Scientist: The target is a bacterial GIY-YIG nuclease family protein, or possibly one domain of it.
Target sequence: MPQHEYFVYIMASSTGTLYVGVTSNLEKRVVEHQQGLIEGFTKKYGCNKLIYFEQTSDVRSALEREKQIKNWRREKKQNLLKTLNPQWKDLSLEW
Starting binder, a minibinder: MAQRYLMRGRRLFRRALERAEDEETREVISRIRESFIREAPRLIRSGEASVASMRRLLRKKRRLLRKYAPSAVAESEAEEAAQ

The two are predicted to dock like this:
């Protein structure tokens, strides 16, 4: 039975480098980032801290939102976090 | 922070669905969960997300769930009180 569950999320490094992604399984994807199992940007820059996510049941909405957030300047991404996670706490520690 | 209420909501619904004793109860819980998934991102995208608005949303869903998943609701309330 398909449960339509999609997440747009932001990972951060200890130095503040940001990565925006989309997945249908947030907990698994975050663990994969943290274990260095995904080649590329997050492994290269150590983006191991989950600081933001949104959930939707609509894949088109998730893909559009991921693209939108990716295109934001850093300042705009930071503004999103001012209300939602101003201390950039790692959300994966609270599963 | 407001994101904690999303995390609490996810745990709440996972526990409620795991503990549902029949299909009728699971169906009601699923409908309430779908409403949470729809409403939470609307608050975020409209700029109305805050600690207060996200807490209010979670508490609304707890009230709807209480008859169907009392132990899951009790645990969710205890988690909020501990923080």
């Amino acid at each position: 039975m398909p449960q339509h569950e999609y997440f747009v999320y932001i990972m951060a490094s200890s130095t503040g480098t940001l990565y925006v992604g989309v997945t249908s399984n947030l907990e698994k994807r975050v663990v994969e980032h943290q274990q260095g199992l995904i080649e590329g940007f997050t492994k290269k820059y150590g983006c191991n801290k989950l600081i933001y996510f949104e959930q939707t049941s609509d894949v088109r909405s998730a893909l559009e939102r991921e693209k939108q957030i990716k295109n934001w300047r850093r300042e705009k991404k930071q503004n999103l976090l001012k209300t939602l996670n101003p201390q950039w706490k790692d959300l994966s520690l609270e599963w | 922070m407001a994101q904690r209420y999303l995390m609490r909501g996810r745990r709440l619904f996972r526990r409620a669905l795991e503990r549902a004793e029949d299909e009728e109860t699971r169906e009601v819980i699923s409908r309430i969960r779908e409403s949470f998934i729809r409403e939470a991102p609307r608050l975020i995208r409209s700029g109305e997300a805050s600690v207060a608005s996200m807490r209010r949303l979670l508490r609304k869903k707890r009230r709807l769930l209480r008859k169907y998943a009392p132990s899951a609701v009790a645990e969710s309330e205890a988690e909020e009180a501990a923080q």
Everything we say here about structures or outcomes is computed; none of it has been measured. The working design is the starting binder. The first step makes three mutations in it: tyrosine in place of Arg10 in helix 1, and phenylalanine in place of Ile44 and glutamine in place of Arg45, both in helix 2. How does it fare?

Colleague: It comes out far behind in the prediction, so the starting binder remains the working design. There, Arg10 lies against the target's Phe7 and Phe53, Ile44 against its Leu84, and Arg45 forms a salt bridge with its Glu54 while sitting near the like-charged Arg65. With the three mutations, the model no longer places the binder reliably, so there are no new contacts to read. Losing the charge pair with Glu54 may contribute, but the mutations came together and none can be singled out.

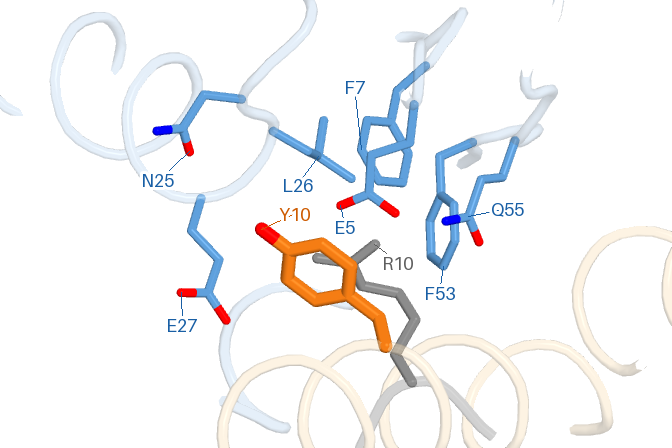
Close-up of tyrosine in place of Arg10, with the old side chain in gray, the new one in orange and target residues, including Phe7, Glu27 and Phe53, in blue. In every panel, a dashed line is a polar contact in that particular model; a bond that most other predictions lack is treated as absent in the text.

Scientist: The next step also has three mutations: valine in place of Ile37 and proline in place of Arg45, both in helix 2, and asparagine in place of Ser50, in the loop after it. What happens?

Colleague: The predicted effect is strongly negative, and the working design doesn't change. Ile37 had been resting on the target's Gln55 and Thr56, Arg45 had its salt bridge with Glu54, and Ser50 only grazed Thr83. The variant gets no trustworthy placement. Proline is a poor fit inside a helix, so it is a plausible culprit, but this step can't separate it from the other two.

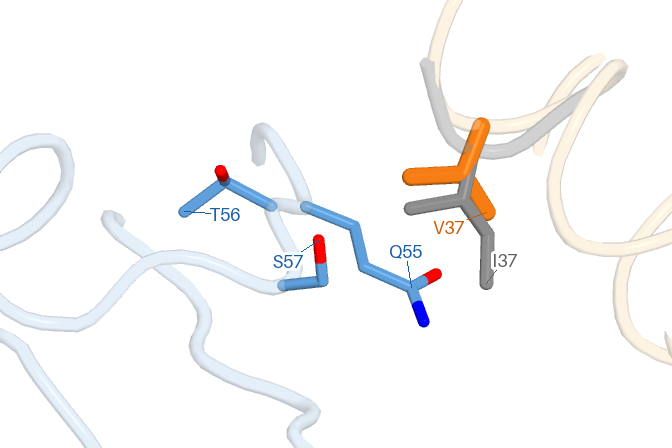
Close-up of valine in place of Ile37, laid onto the earlier design's pose, with the target's Gln55, Thr56 and Ser57.

Scientist: Now a single mutation at the same helix 2 position: lysine in place of Ile37.

Colleague: Far behind again, and it is not kept. This time the loss belongs to one mutation. Isoleucine offers the target's Gln55 and Thr56 a greasy surface, whereas lysine brings a positive charge, and the predicted complex loses its dependable arrangement. My inference is that a charged side chain is poorly suited to a spot that had been filled by a water-avoiding one.

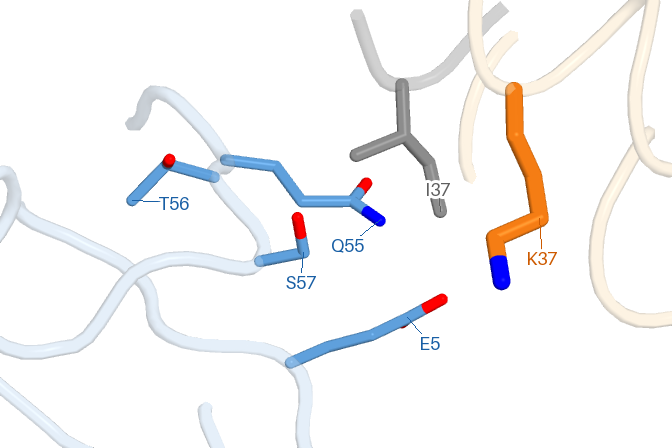
Close-up of lysine in place of Ile37, with the target's Glu5, Gln55, Thr56 and Ser57.

Scientist: Helix 1 next, with three mutations at once: valine in place of Arg4, isoleucine in place of Met7, and tyrosine in place of Arg11.

Colleague: This one comes out behind, though not by as much, and the working design stands. Before the change, Arg4 pairs its charge with the target's Glu94, despite having the like-charged Lys89 nearby. Met7 nestles among Phe53, Leu91 and Trp95, and the side chain of Arg11 hydrogen-bonds to the backbone of Glu94 and lies against Trp95. Afterwards, the model can't settle on a pose. Two positive charges near an acidic residue are gone, which may matter, but the three mutations can't be told apart.

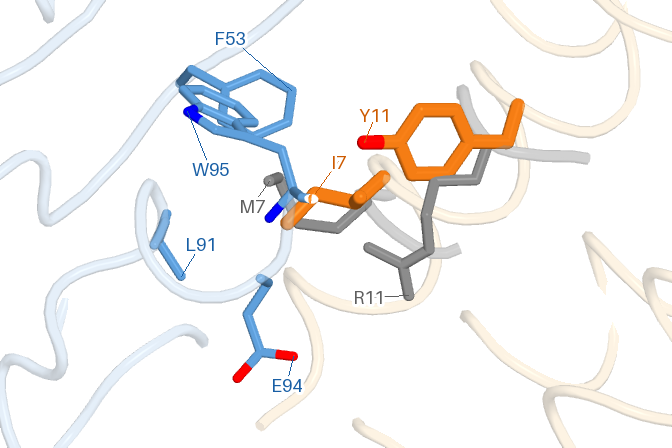
Close-up of isoleucine in place of Met7 and tyrosine in place of Arg11, with the target's Phe53, Leu91, Glu94 and Trp95.

Scientist: And arginine in place of Ser50, in the loop, on its own?

Colleague: It falls far behind, so Ser50 stays. The contacts don't explain why: Ser50 has only a marginal touch on the target's Thr83, and the arginine variant has no reliable pose to compare. The large, charged replacement is disfavored here, for reasons that remain open.

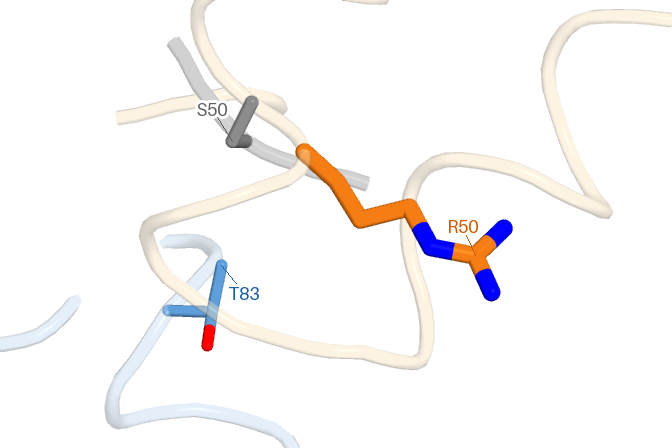
Close-up of arginine in place of Ser50, laid onto the earlier design's pose, with the target's Thr83.

Scientist: Back to helix 1, near its start: methionine in place of Gln3.

Colleague: The prediction puts it far ahead, and it becomes the working design. Gln3 touches the target's Tyr52, Leu84 and Leu91, and its side chain hydrogen-bonds to the backbone of Phe53. Met3 gives up that side-chain bond but keeps the three neighbors and adds packing against Phe53. The hydrogen bond between its own backbone and that of Leu84 is unchanged. Elsewhere, the binder's Ile44 now reaches Tyr52. The likely reason is that a greasy side chain suits this largely greasy patch better than a polar one.

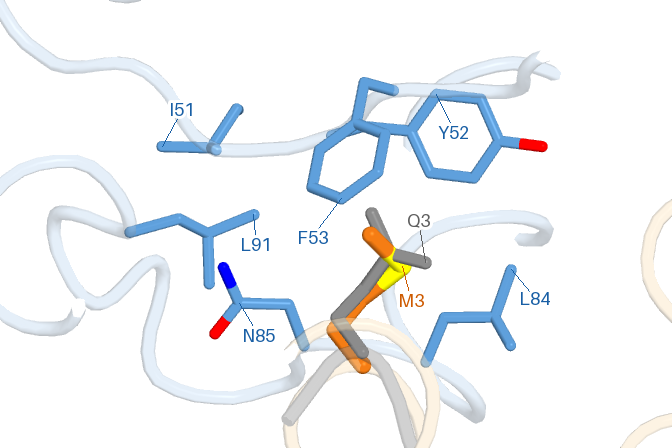
Close-up of methionine in place of Gln3, with target residues including Tyr52, Phe53, Leu84 and Leu91.

Scientist: On that new working design, three mutations together: tyrosine in place of Arg10 and lysine in place of Arg14, both in helix 1, and glutamine in place of Arg33 in helix 2.

Colleague: Ahead, and all three are carried forward. Tyr10 keeps Arg10's contacts with the target's Phe7 and Phe53, adds Glu27 and Trp95, and hydrogen-bonds to Glu27. Lys14 forms a salt bridge with Glu27, where Arg14 had no lasting contact. Gln33 gives up Arg33's salt bridge with Glu5 and rests on the target's own Gln3 instead. An aromatic ring among aromatic neighbors is a sensible match at position 10, but the gain belongs to the set. The same tyrosine was also part of the first step, which fared badly with different companions.

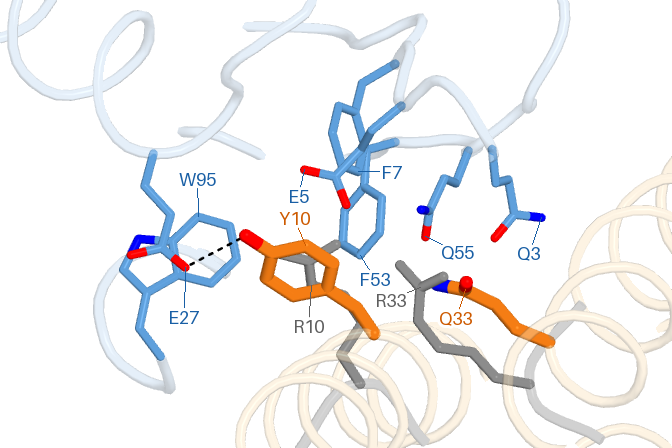
Close-up of tyrosine in place of Arg10 and glutamine in place of Arg33, with target residues including Gln3, Glu5, Phe7, Glu27 and Trp95.

Scientist: What about tyrosine in place of Ala2, at the start of helix 1?

Colleague: The predicted effect is negative, and large, so Ala2 remains. Ala2 lies on the target's Leu84 and shares a backbone-to-backbone hydrogen bond with it. Tyr2 still touches Leu84, but that bond is gone. Nearby, Met1 loses Leu91 and Ile44 loses Tyr52, while Leu6 picks up packing on Phe53. I infer that tyrosine's bulk is hard to fit where the two backbones come so close.

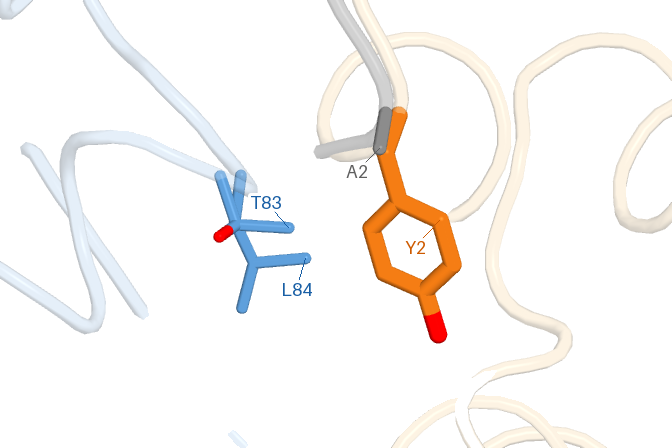
Close-up of tyrosine in place of Ala2, with the target's Thr83 and Leu84.

Scientist: Three more at once: histidine in place of Arg4 in helix 1, with glutamic acid in place of Gln33 and alanine in place of Ile37 in helix 2.

Colleague: That combination lands behind the working design and is dropped. His4 keeps a hydrogen bond to the target's Glu94, but Arg4's salt bridge is lost. Glu33 bonds to Gln55, yet it sits near Glu5, which is also negative. Ala37 still touches Gln55 but no longer Thr56, and Met1 loses Leu91. Like charges repel, so Glu33 may be part of the problem; the shared result can't confirm it.

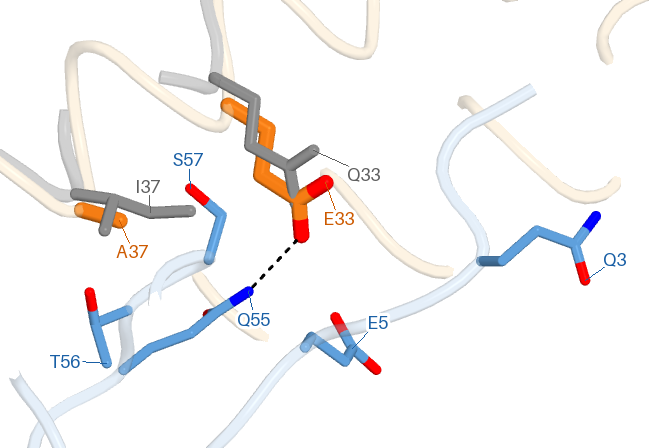
Close-up of alanine in place of Ile37 and glutamic acid in place of Gln33, with target residues including Gln3, Glu5, Gln55 and Thr56.

Scientist: Next, glutamine in place of Leu6, in helix 1.

Colleague: It comes out ahead and becomes the working design. Leu6 makes only slight contact with the target's Phe53. Gln6 packs against that residue, and its side chain hydrogen-bonds to the Phe53 backbone. Met1 also gains a contact with Pro86. A probable reason is that a polar side chain can bond with the exposed backbone here, which leucine cannot do.

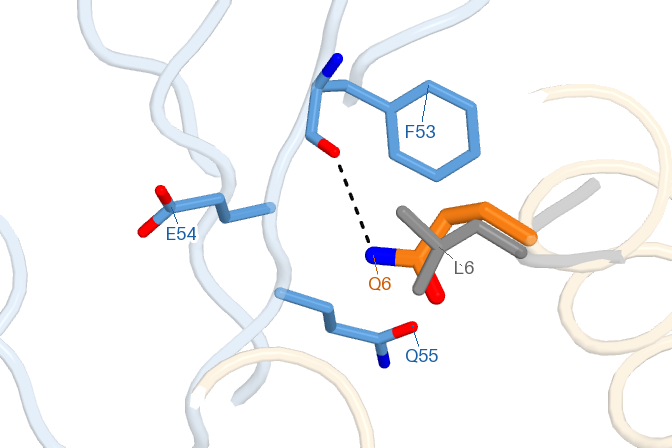
Close-up of glutamine in place of Leu6, with the target's Phe53, Glu54 and Gln55.

Scientist: Position 37 again: proline in place of Ile37.

Colleague: Behind, so Ile37 is retained. Pro37 has no lasting contact with the target, whereas Ile37 rests on Gln55 and Thr56. Further along helix 2, Arg45 loses its salt bridge with Glu54 and moves away from Arg65. Gln33 does gain a hydrogen bond to Glu5, evidently not enough to compensate. Proline tends to disturb a helix, which could account for changes beyond the mutated position.

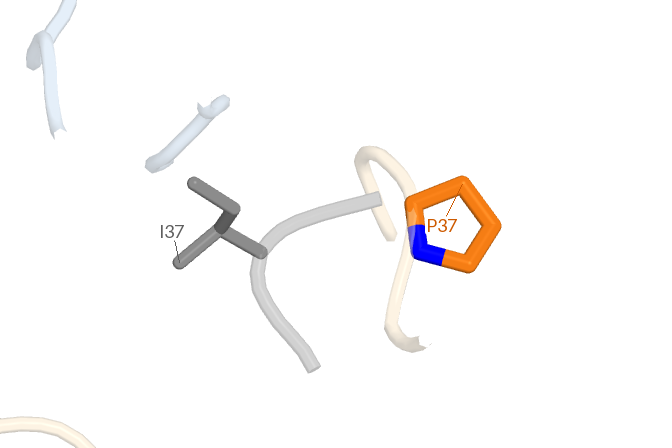
Close-up of proline in place of Ile37, with the old binder laid onto the new pose and no target residue close enough to be drawn.

Scientist: And glutamine in place of Glu34, also in helix 2?

Colleague: Essentially level with the working design, and not adopted. Glu34 has no lasting contact with the target, while Gln34 forms a hydrogen bond to Ser57. On paper that is a gain, but the prediction gives it no clear value, and the contacts don't say why.

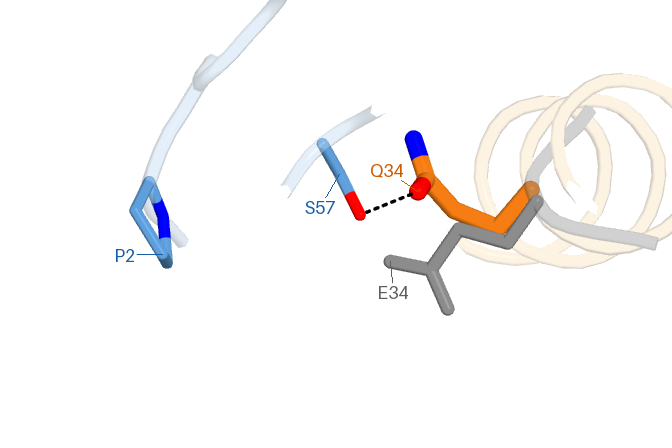
Close-up of glutamine in place of Glu34, with the target's Pro2 and Ser57.

Scientist: One further along the same helix: asparagine in place of Pro41.

Colleague: The predicted effect is positive, and Asn41 joins the working design. Pro41 just brushes the target's Gln55; the side chain of Asn41 hydrogen-bonds to that residue's backbone. Ile37 loses its touch on Thr56 but keeps Gln55. As at position 6, a polar side chain probably helps by bonding with the backbone of the target's strand.

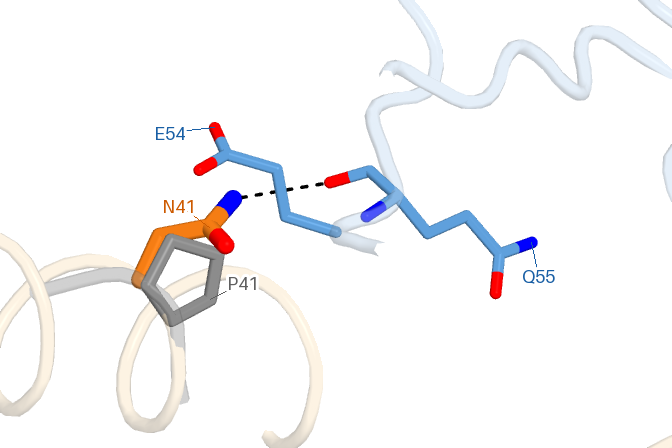
Close-up of asparagine in place of Pro41, with the target's Glu54 and Gln55.

Scientist: Then alanine in place of Ile44, in helix 2.

Colleague: It ranks behind, and Ile44 stays. Ala44 still touches the target's Leu84, as Ile44 does, but Gln6 loses its hydrogen bond to the Phe53 backbone. The smaller side chain presumably covers less of the greasy surface around Leu84.

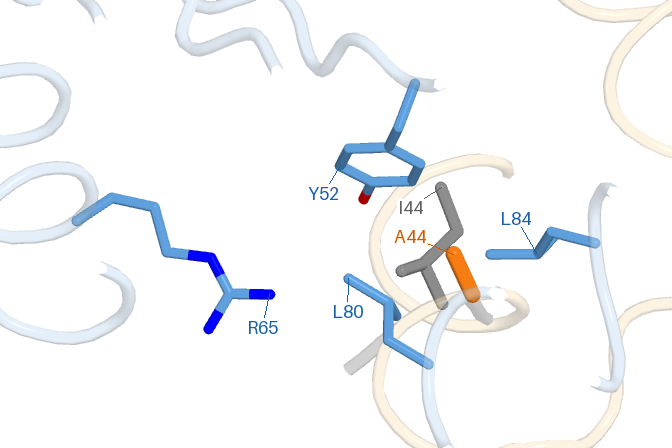
Close-up of alanine in place of Ile44, with the target's Tyr52, Arg65, Leu80 and Leu84.

Scientist: Position 3 again: tyrosine in place of Met3.

Colleague: Behind, so the methionine is kept. Tyr3 retains the backbone bond with the target's Leu84 and still packs on Leu84, Asn85 and Leu91. It adds Lys89 and Glu94 but abandons Tyr52 and Phe53. Next to it, Ala2 loses its own backbone bond with Leu84, and Met1 loses Asn85 and Leu91, though Gln6 gains Leu84. The bulkier side chain seems to trade greasy neighbors for charged ones and to unsettle the start of the helix.

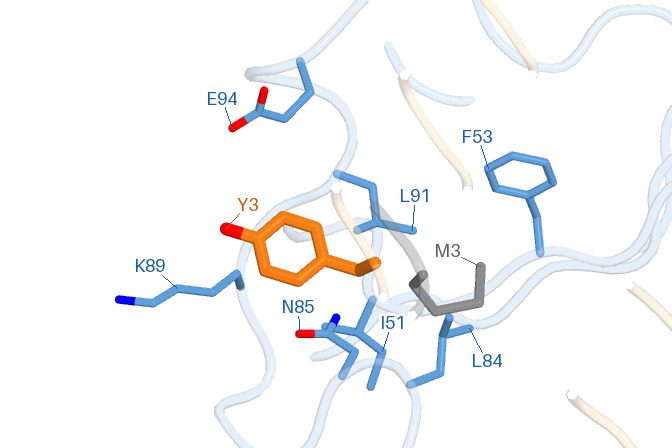
Close-up of tyrosine in place of Met3, with target residues including Phe53, Leu84, Lys89, Leu91 and Glu94.

Scientist: And leucine in place of Ile44?

Colleague: No real difference in the prediction, so Ile44 is retained. Leu44 packs on the target's Leu84 just as isoleucine does. Around it, Lys14 swaps its salt bridge from Glu27 to Glu5, Arg11 gains packing on Glu94, and Met7 loses it. The two side chains are similar in size and equally greasy, which fits the tie.

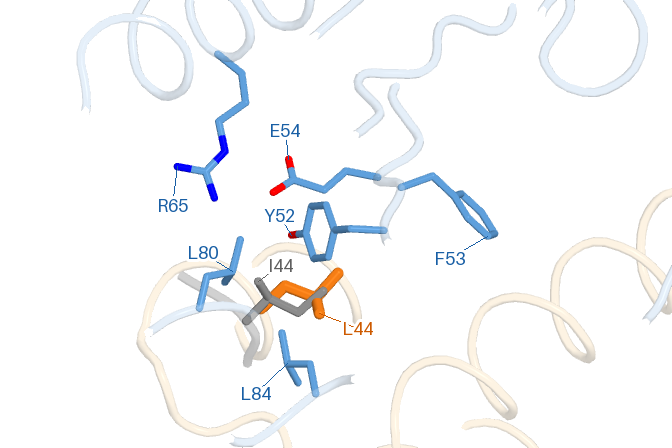
Close-up of leucine in place of Ile44, with target residues including Tyr52, Glu54, Arg65, Leu80 and Leu84.

Scientist: Which design is the overall best, then?

Colleague: The one that gained Asn41. Relative to the starting binder it carries Met3, Gln6, Tyr10, Lys14, Gln33 and Asn41, and it is predicted to be far ahead, with a confidently modelled interface.
Best design: MAMRYQMRGYRLFKRALERAEDEETREVISRIQESFIREANRLIRSGEASVASMRRLLRKKRRLLRKYAPSAVAESEAEEAAQ

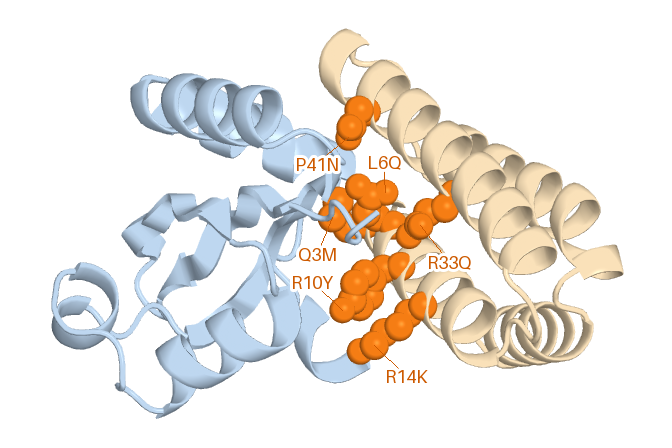
The whole final complex, with the target in pale blue, the binder in pale orange and the side chains that differ from the start as orange spheres.

Scientist: So what does this target want from a binder?

Colleague: The predictions favor two helices with distinct jobs. At the start of helix 1, position 2 should stay small, so that the backbone can bond with the target's Leu84. Position 3 wants a greasy, flexible side chain such as methionine; glutamine and tyrosine both fare worse. Position 6 favors glutamine, which reaches the Phe53 backbone. Tyrosine at 10 and lysine at 14 suit the area around Glu27, though they arrived together with Gln33, so their separate worth is unknown. Arg4, Met7 and Arg11 cover Glu94, Leu91 and Trp95, and are best left alone, with the caveat that they were only changed in groups.

In helix 2, position 37 favors isoleucine: lysine and proline each fail alone, while valine and alanine were tested only in company. Position 41 does well with asparagine, bonding to the Gln55 backbone. Position 44 needs a mid-sized greasy side chain, with isoleucine and leucine about equal and alanine too small. Arg45 pairs with Glu54, and both groups of mutations that removed it did badly.

What to avoid, then, is bulk at position 2, charge or proline at 37, and arginine at 50, even though that last result remains unexplained.